# Fitting a nanobody to a strand and its flanking loops

How can a binder satisfy exposed backbone, cover hydrophobic side chains and accommodate nearby charges all at once? That is the problem posed by this site on the UPF0235 protein DD381_00290 from Lentisphaerota. All structures and binding outcomes here are computed, not measured.

Target sequence: MENEAFLLTEKNGWVTFKCRVQPGSSKNKIAGLYCDSLKITLNAPPVDGKANEELIKFLAKTLDIPKSSVLIISGLTSRNKSIRCNLSKTKFLSMIKLP

Starting nanobody: QVQLVESGGGLVQAGGSLRLSCAASGSISSFNSIGWYRQAPGKERELVAAIDIPDDSPYYADSVKGRFTISRDNAKNTVYLQMNSLKPEDTAVYYCAAYSEREDDVYWGQGTQVTVSS

Computed backbone of the complex, before any changes:
Amino acid sequence: MENEAFLLTEKNGWVTFKCRVQPGSSKNKIAGLYCDSLKITLNAPPVDGKANEELIKFLAKTLDIPKSSVLIISGLTSRNKSIRCNLSKTKFLSMIKLP
Amino acid sequence: QVQLVESGGGLVQAGGSLRLSCAASGSISSFNSIGWYRQAPGKERELVAAIDIPDDSPYYADSVKGRFTISRDNAKNTVYLQMNSLKPEDTAVYYCAAYSEREDDVYWGQGTQVTVSS
């Protein structure tokens, strides 16, 4: 199926993954995979602060974790980002629904 | 183990300025990102400003853009947050944080209190 090894690493209760973000979309969704990254569309203007705020809110809601448990650890001004979330790999995979 | 130590917090009147410092025990050029988070009482911690080190690109939360400036001094292994036009809403504990892809870890400072009175 989707292979955990190419999407996620887990350390000390945090998972890390890459995503590619497309702002300016009509809805927030996980749109599939793009290379080693999770493709995410956002209903937010293509302005770094607003897009990042919407990304954090969307991931927190999707994963059922607090917003403070979602960190954009690199790529803050790039469409290609690395994300760190405070939850187990098992819970992450149970909450993420690929189309 | 990398240590981050914040300083420069304090009490200031609305409209005033403060400069926060974050001194790292090692080279800040080795991080993938370094920056500032804040947490006000009863609120979740939020990102304020950061630098993506490889690109030397500053990032600002929408709420502080135009008022805050992040910078770094590699020779001193220090990151600064210049906070101008401060508002009571900026009152929070400010934390320095850095991410190392090589270590696959985020390092946090102890925090410094900023209080903005009206």

Numbering runs sequentially along each chain, not by an antibody scheme.

In the starting model, binder Tyr37 and Trp108 cover target Leu71. Further along that target strand, Ile73 lies against binder Tyr99, and its backbone hydrogen-bonds to binder Ser33. Binder Asp52 bonds to the backbone of the following loop, while binder Asp104 and Asp105 form salt bridges with target Arg84.

Each variant is made from the parent, meaning the best design so far, and all edits are in the binder.

## CDR2 beside the target loop

Changing isoleucine 53 to phenylalanine and aspartate 55 to leucine is predicted to be harmless, with about the same rank. Position 53 has no consistent contact before or after, and the new leucine just grazes target Thr77 and Ser78. Binder Ser57 gains a hydrogen bond to that threonine, while binder Asp52 stops resting against target Gly75. The added hydrophobic surface probably finds little to cover. The starting design remains the parent.

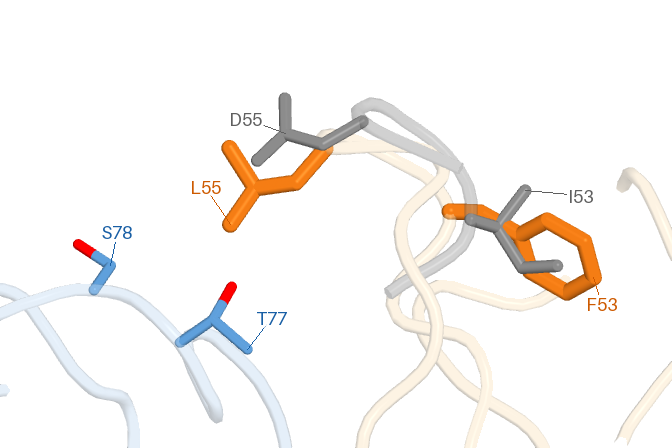
Isoleucine 53 to phenylalanine and aspartate 55 to leucine near target Thr77 and Ser78, with old side chains gray, new ones orange and target residues blue. These views use one predicted model apiece and draw its polar contacts as dashes; the description keeps to bonds found in a majority of the models.

## CDR1 and the target strand

Serine 33 to methionine with alanine 50 to tryptophan ranks far worse. In the parent, the serine bonds to the backbone of target Ile73 and the alanine brushes target Leu76. The variant has no reliable pose. Crowding is plausible, but neither edit can be blamed individually.

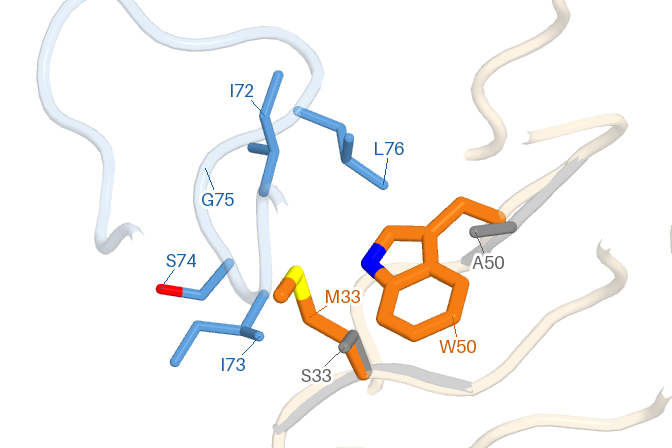
Serine 33 to methionine and alanine 50 to tryptophan, overlaid on the parent's pose beside target Ile73 and Leu76.

Pairing serine 33 to methionine with aspartate 104 to proline is predicted to be very harmful. Again the complex cannot be placed with confidence. The aspartate makes a salt bridge and a backbone hydrogen bond with target Arg84. Proline lacks both charge and a backbone NH, which may compound the loss of the serine hydroxyl.

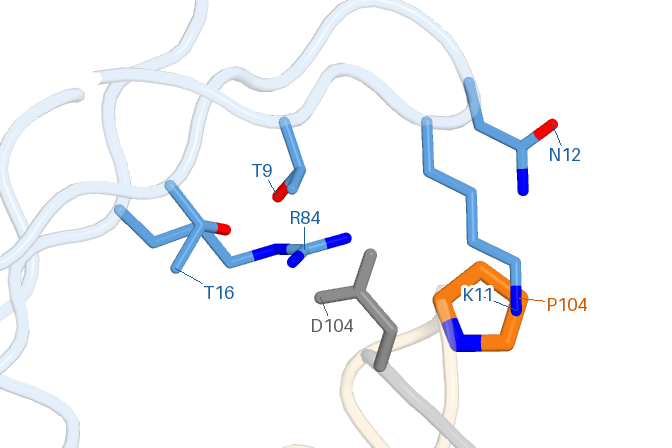
Aspartate 104 to proline, overlaid on the parent's pose near target Lys11 and Arg84.

With asparagine 32 to methionine and serine 33 to threonine, the modelled interaction gets stronger. Methionine lies against target Ser74, where asparagine has no lasting contact, and threonine preserves the bond to target Ile73. Binder Asp52 also gains contacts with target Leu76 and Thr77, and binder Asp62 settles against target Lys50. The pair seems to add packing without sacrificing the hydroxyl, and both edits enter the parent.

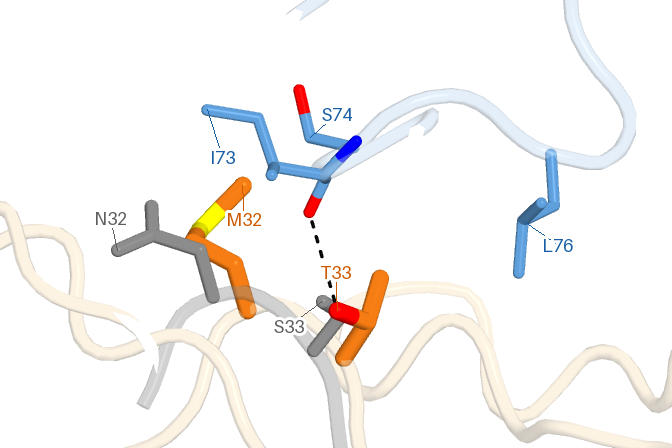
Asparagine 32 to methionine and serine 33 to threonine beside target Ile73, Ser74 and Leu76.

Threonine 33 to leucine with aspartate 104 to histidine is expected to hurt. Leucine contacts target Ile73 and Leu76 but cannot keep the hydrogen bond. Histidine rests against target Lys11, giving up the aspartate's bonds to target Lys11 and Arg84. The binder also loses its packing at target Ser74 and its Asp52 bonds to target Thr77. Packing appears a poor substitute for these polar contacts.

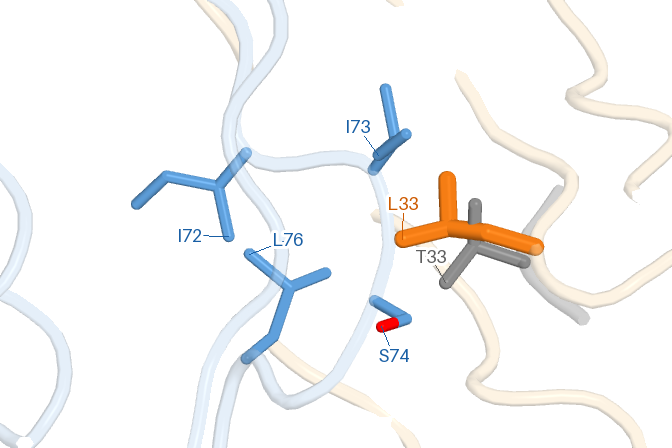
Threonine 33 to leucine beside target Ile73 and Leu76.

## CDR3 and its surroundings

Tyrosine 99 to phenylalanine ranks far worse. The parent's ring lies on target Ile73, yet removing just its hydroxyl leaves no trustworthy pose. That packing does not explain the result, though the hydroxyl might help organize the binder's own loop.

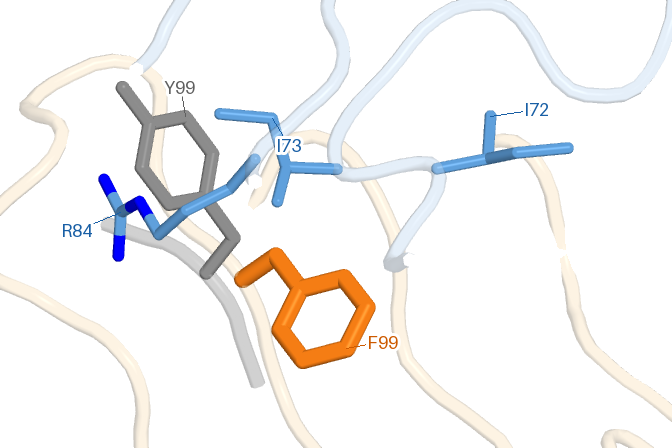
Tyrosine 99 to phenylalanine near target Ile72, Ile73 and Arg84.

Serine 57 to tyrosine with aspartate 104 to tyrosine is expected to hurt greatly. A light touch on target Thr77 and a salt bridge to target Arg84 are each at stake, and the variant's placement is uncertain. Lost charge at 104 would fit the proline and histidine variants too, but each carries a second edit.

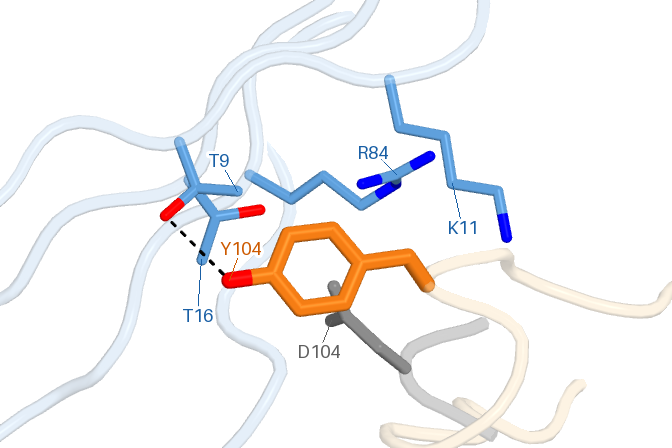
Aspartate 104 to tyrosine near target Lys11 and Arg84.

Glutamate 101 to lysine is predicted to be helpful and is carried forward. Neither residue holds a target contact, but binder Asp105 gains a salt bridge to target Lys11. The effect looks indirect: a positive charge may ease repulsion within this acidic loop and reposition its neighbors.

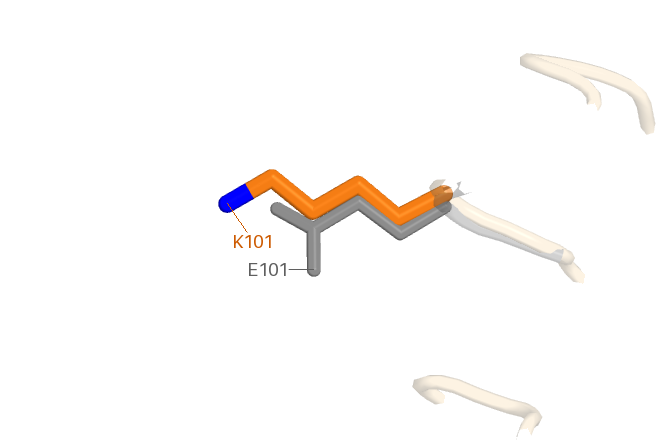
Glutamate 101 to lysine, with no target residue near enough to draw.

## The CDRs around the strand-to-loop junction

Proline 58 to serine makes the modelled interaction weaker. Either residue only skims target Thr77. Binder Ser57 gains a hydrogen bond to that threonine, but binder Asp52 loses its bonds to it, and the new salt bridge to target Lys11 disappears. Proline's rigidity may help align the surrounding contacts.

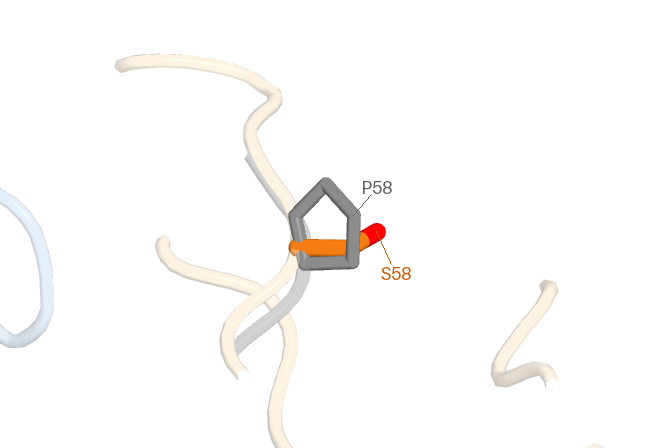
Proline 58 to serine, with no target residue within drawing range.

Aspartate 52 to glycine with valine 106 to isoleucine ranks far worse. The parent's aspartate sits against target Gly75 and bonds to target Leu76 and Thr77, while its valine lightly touches the target strands. No dependable pose emerges. Losing the carboxylate is a likely cause, although the larger isoleucine could contribute.

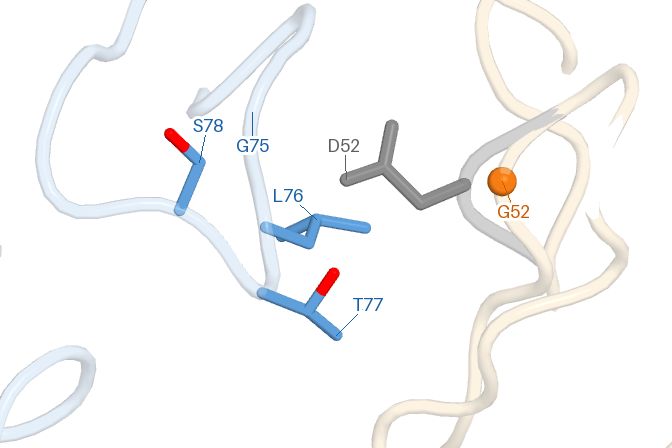
Aspartate 52 to glycine, overlaid on the parent's pose beside target Gly75 through Ser78.

Methionine 32 to serine is predicted to be harmful. Packing against target Ser74 dwindles to glancing contact with it and target Ile73. This single edit suggests that methionine's reach is useful in its own right.

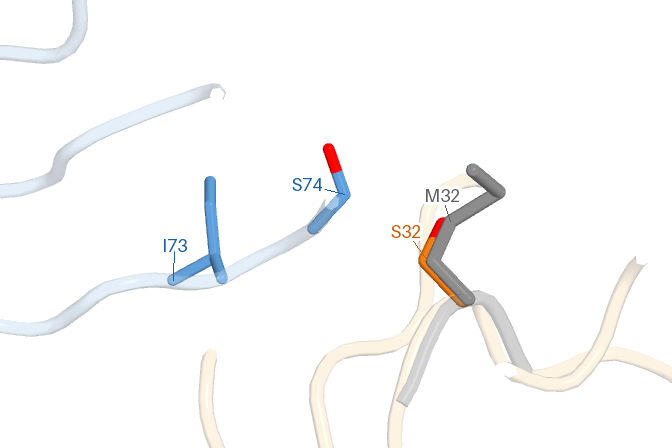
Methionine 32 to serine beside target Ile73 and Ser74.

Serine 57 to arginine with tyrosine 59 to serine ranks better, making this variant the parent. Arginine turns a marginal contact with target Thr77 into packing. At 59, a ring spread over target Gly49, Asn52 and Leu76 gives way to a hydrogen bond with target Asn52. This comparison cannot divide the credit between the edits.

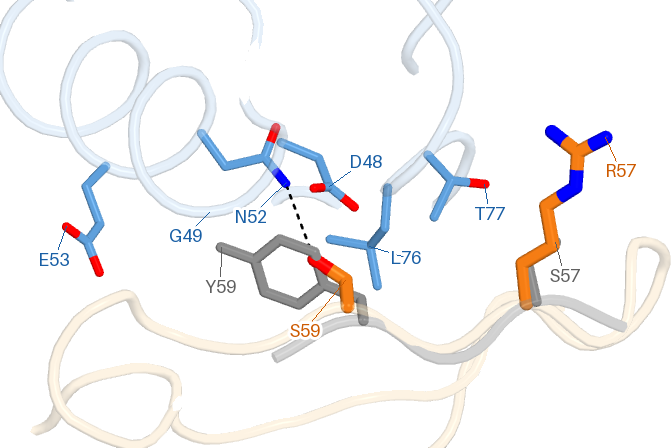
Serine 57 to arginine and tyrosine 59 to serine near target Gly49, Asn52, Leu76 and Thr77.

Returning arginine 57 to serine makes the modelled interaction much weaker. Serine still lies against target Thr77, and binder Asp52 even gains contacts with target Gly75 and Leu76, so the contacts do not explain the drop. Arginine evidently matters in the prediction, at least when position 59 is serine.

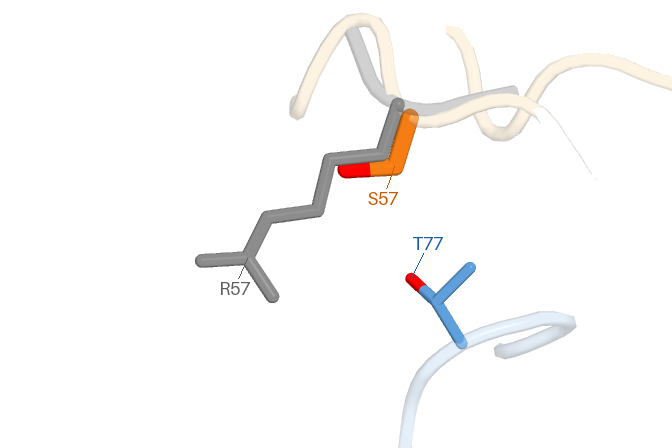
Arginine 57 to serine beside target Thr77.

Arginine 57 to isoleucine with aspartate 105 to isoleucine is predicted to be very harmful. The edits replace the side chain lying on target Thr77 and the charge paired with target Lys11, and the resulting pose is unreliable. Losing arginine may be enough, so the aspartate's share is unknown.

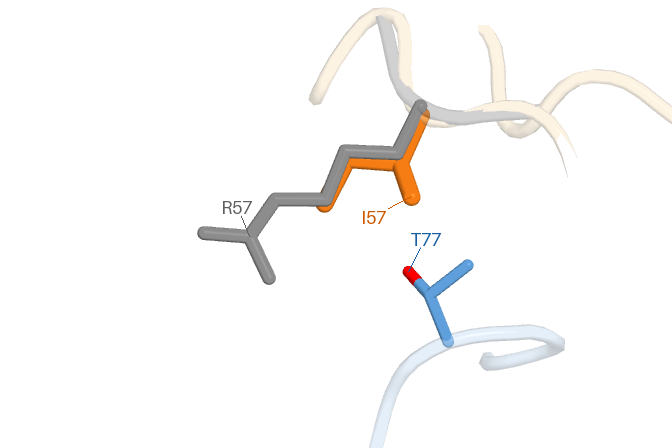
Arginine 57 to isoleucine, overlaid on the parent's pose beside target Thr77.

Aspartate 52 to leucine is expected to hurt severely. Aspartate hydrogen-bonds to the backbone of target Leu76, which leucine's side chain cannot do, and no convincing complex forms. Together with the glycine variant, this suggests that the target loop needs a polar partner.

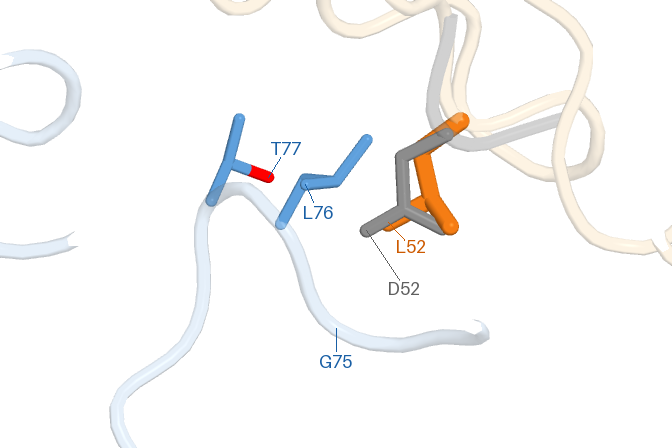
Aspartate 52 to leucine, overlaid on the parent's pose beside target Gly75, Leu76 and Thr77.

Threonine 33 to valine with tyrosine 99 to glutamine ranks far worse. Both parent residues meet target Ile73, and the variant cannot be positioned reliably. Valine keeps threonine's shape without its hydroxyl, while glutamine lacks the aromatic ring. Either loss could be responsible.

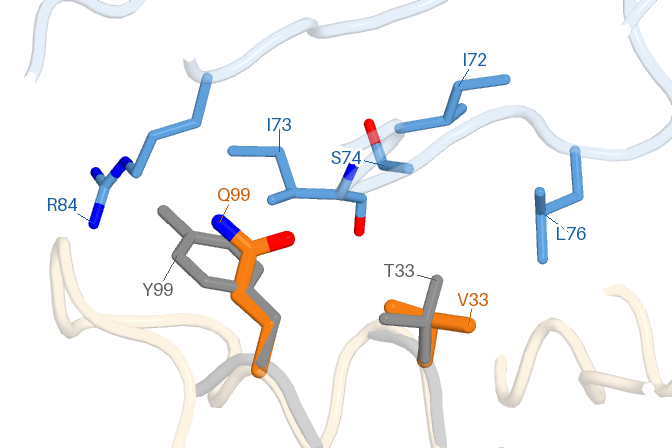
Threonine 33 to valine and tyrosine 99 to glutamine, overlaid on the parent's pose near target Ile73, Leu76 and Arg84.

## The whole interface

The best design ranks far better than the start and has a confidently predicted interface. It carries asparagine 32 to methionine, serine 33 to threonine, serine 57 to arginine, tyrosine 59 to serine and glutamate 101 to lysine.

Final nanobody: QVQLVESGGGLVQAGGSLRLSCAASGSISSFMTIGWYRQAPGKERELVAAIDIPDDRPSYADSVKGRFTISRDNAKNTVYLQMNSLKPEDTAVYYCAAYSKREDDVYWGQGTQVTVSS

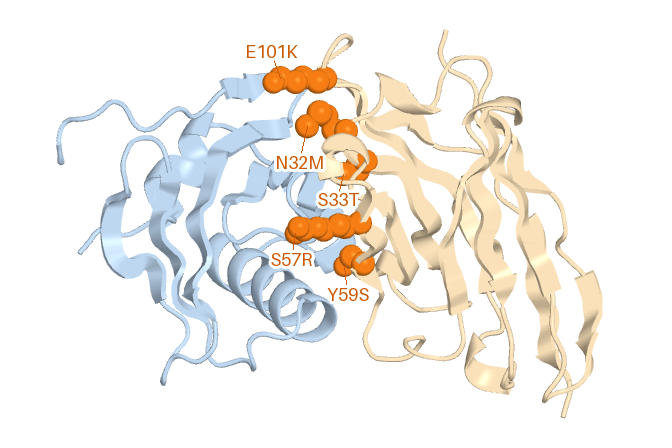
The final complex, with the target pale blue, the binder pale orange and side chains that differ from the start as orange spheres.

Along the target strand, the predictions favor a small hydroxyl-bearing residue at binder position 33 for the backbone of target Ile73, tyrosine at 99 against that same residue, and methionine at 32 to reach target Ser74. Binder Tyr37, Val106 and Trp108 cover target Leu71, though none is tested alone.

At the target loop, they favor binder Asp52 for backbone hydrogen bonding, Pro58 nearby, and Arg57 against target Thr77, accompanied by binder Ser59. Facing target Lys11 and Arg84, they favor keeping binder Asp104 and Asp105, on the evidence of paired edits, with binder Lys101 apparently helping indirectly.

The changes to avoid, by these predictions, are those that trade the polar groups at binder positions 33, 52, 104 or 105 for bulk or hydrophobicity, and even the small step from tyrosine to phenylalanine at 99.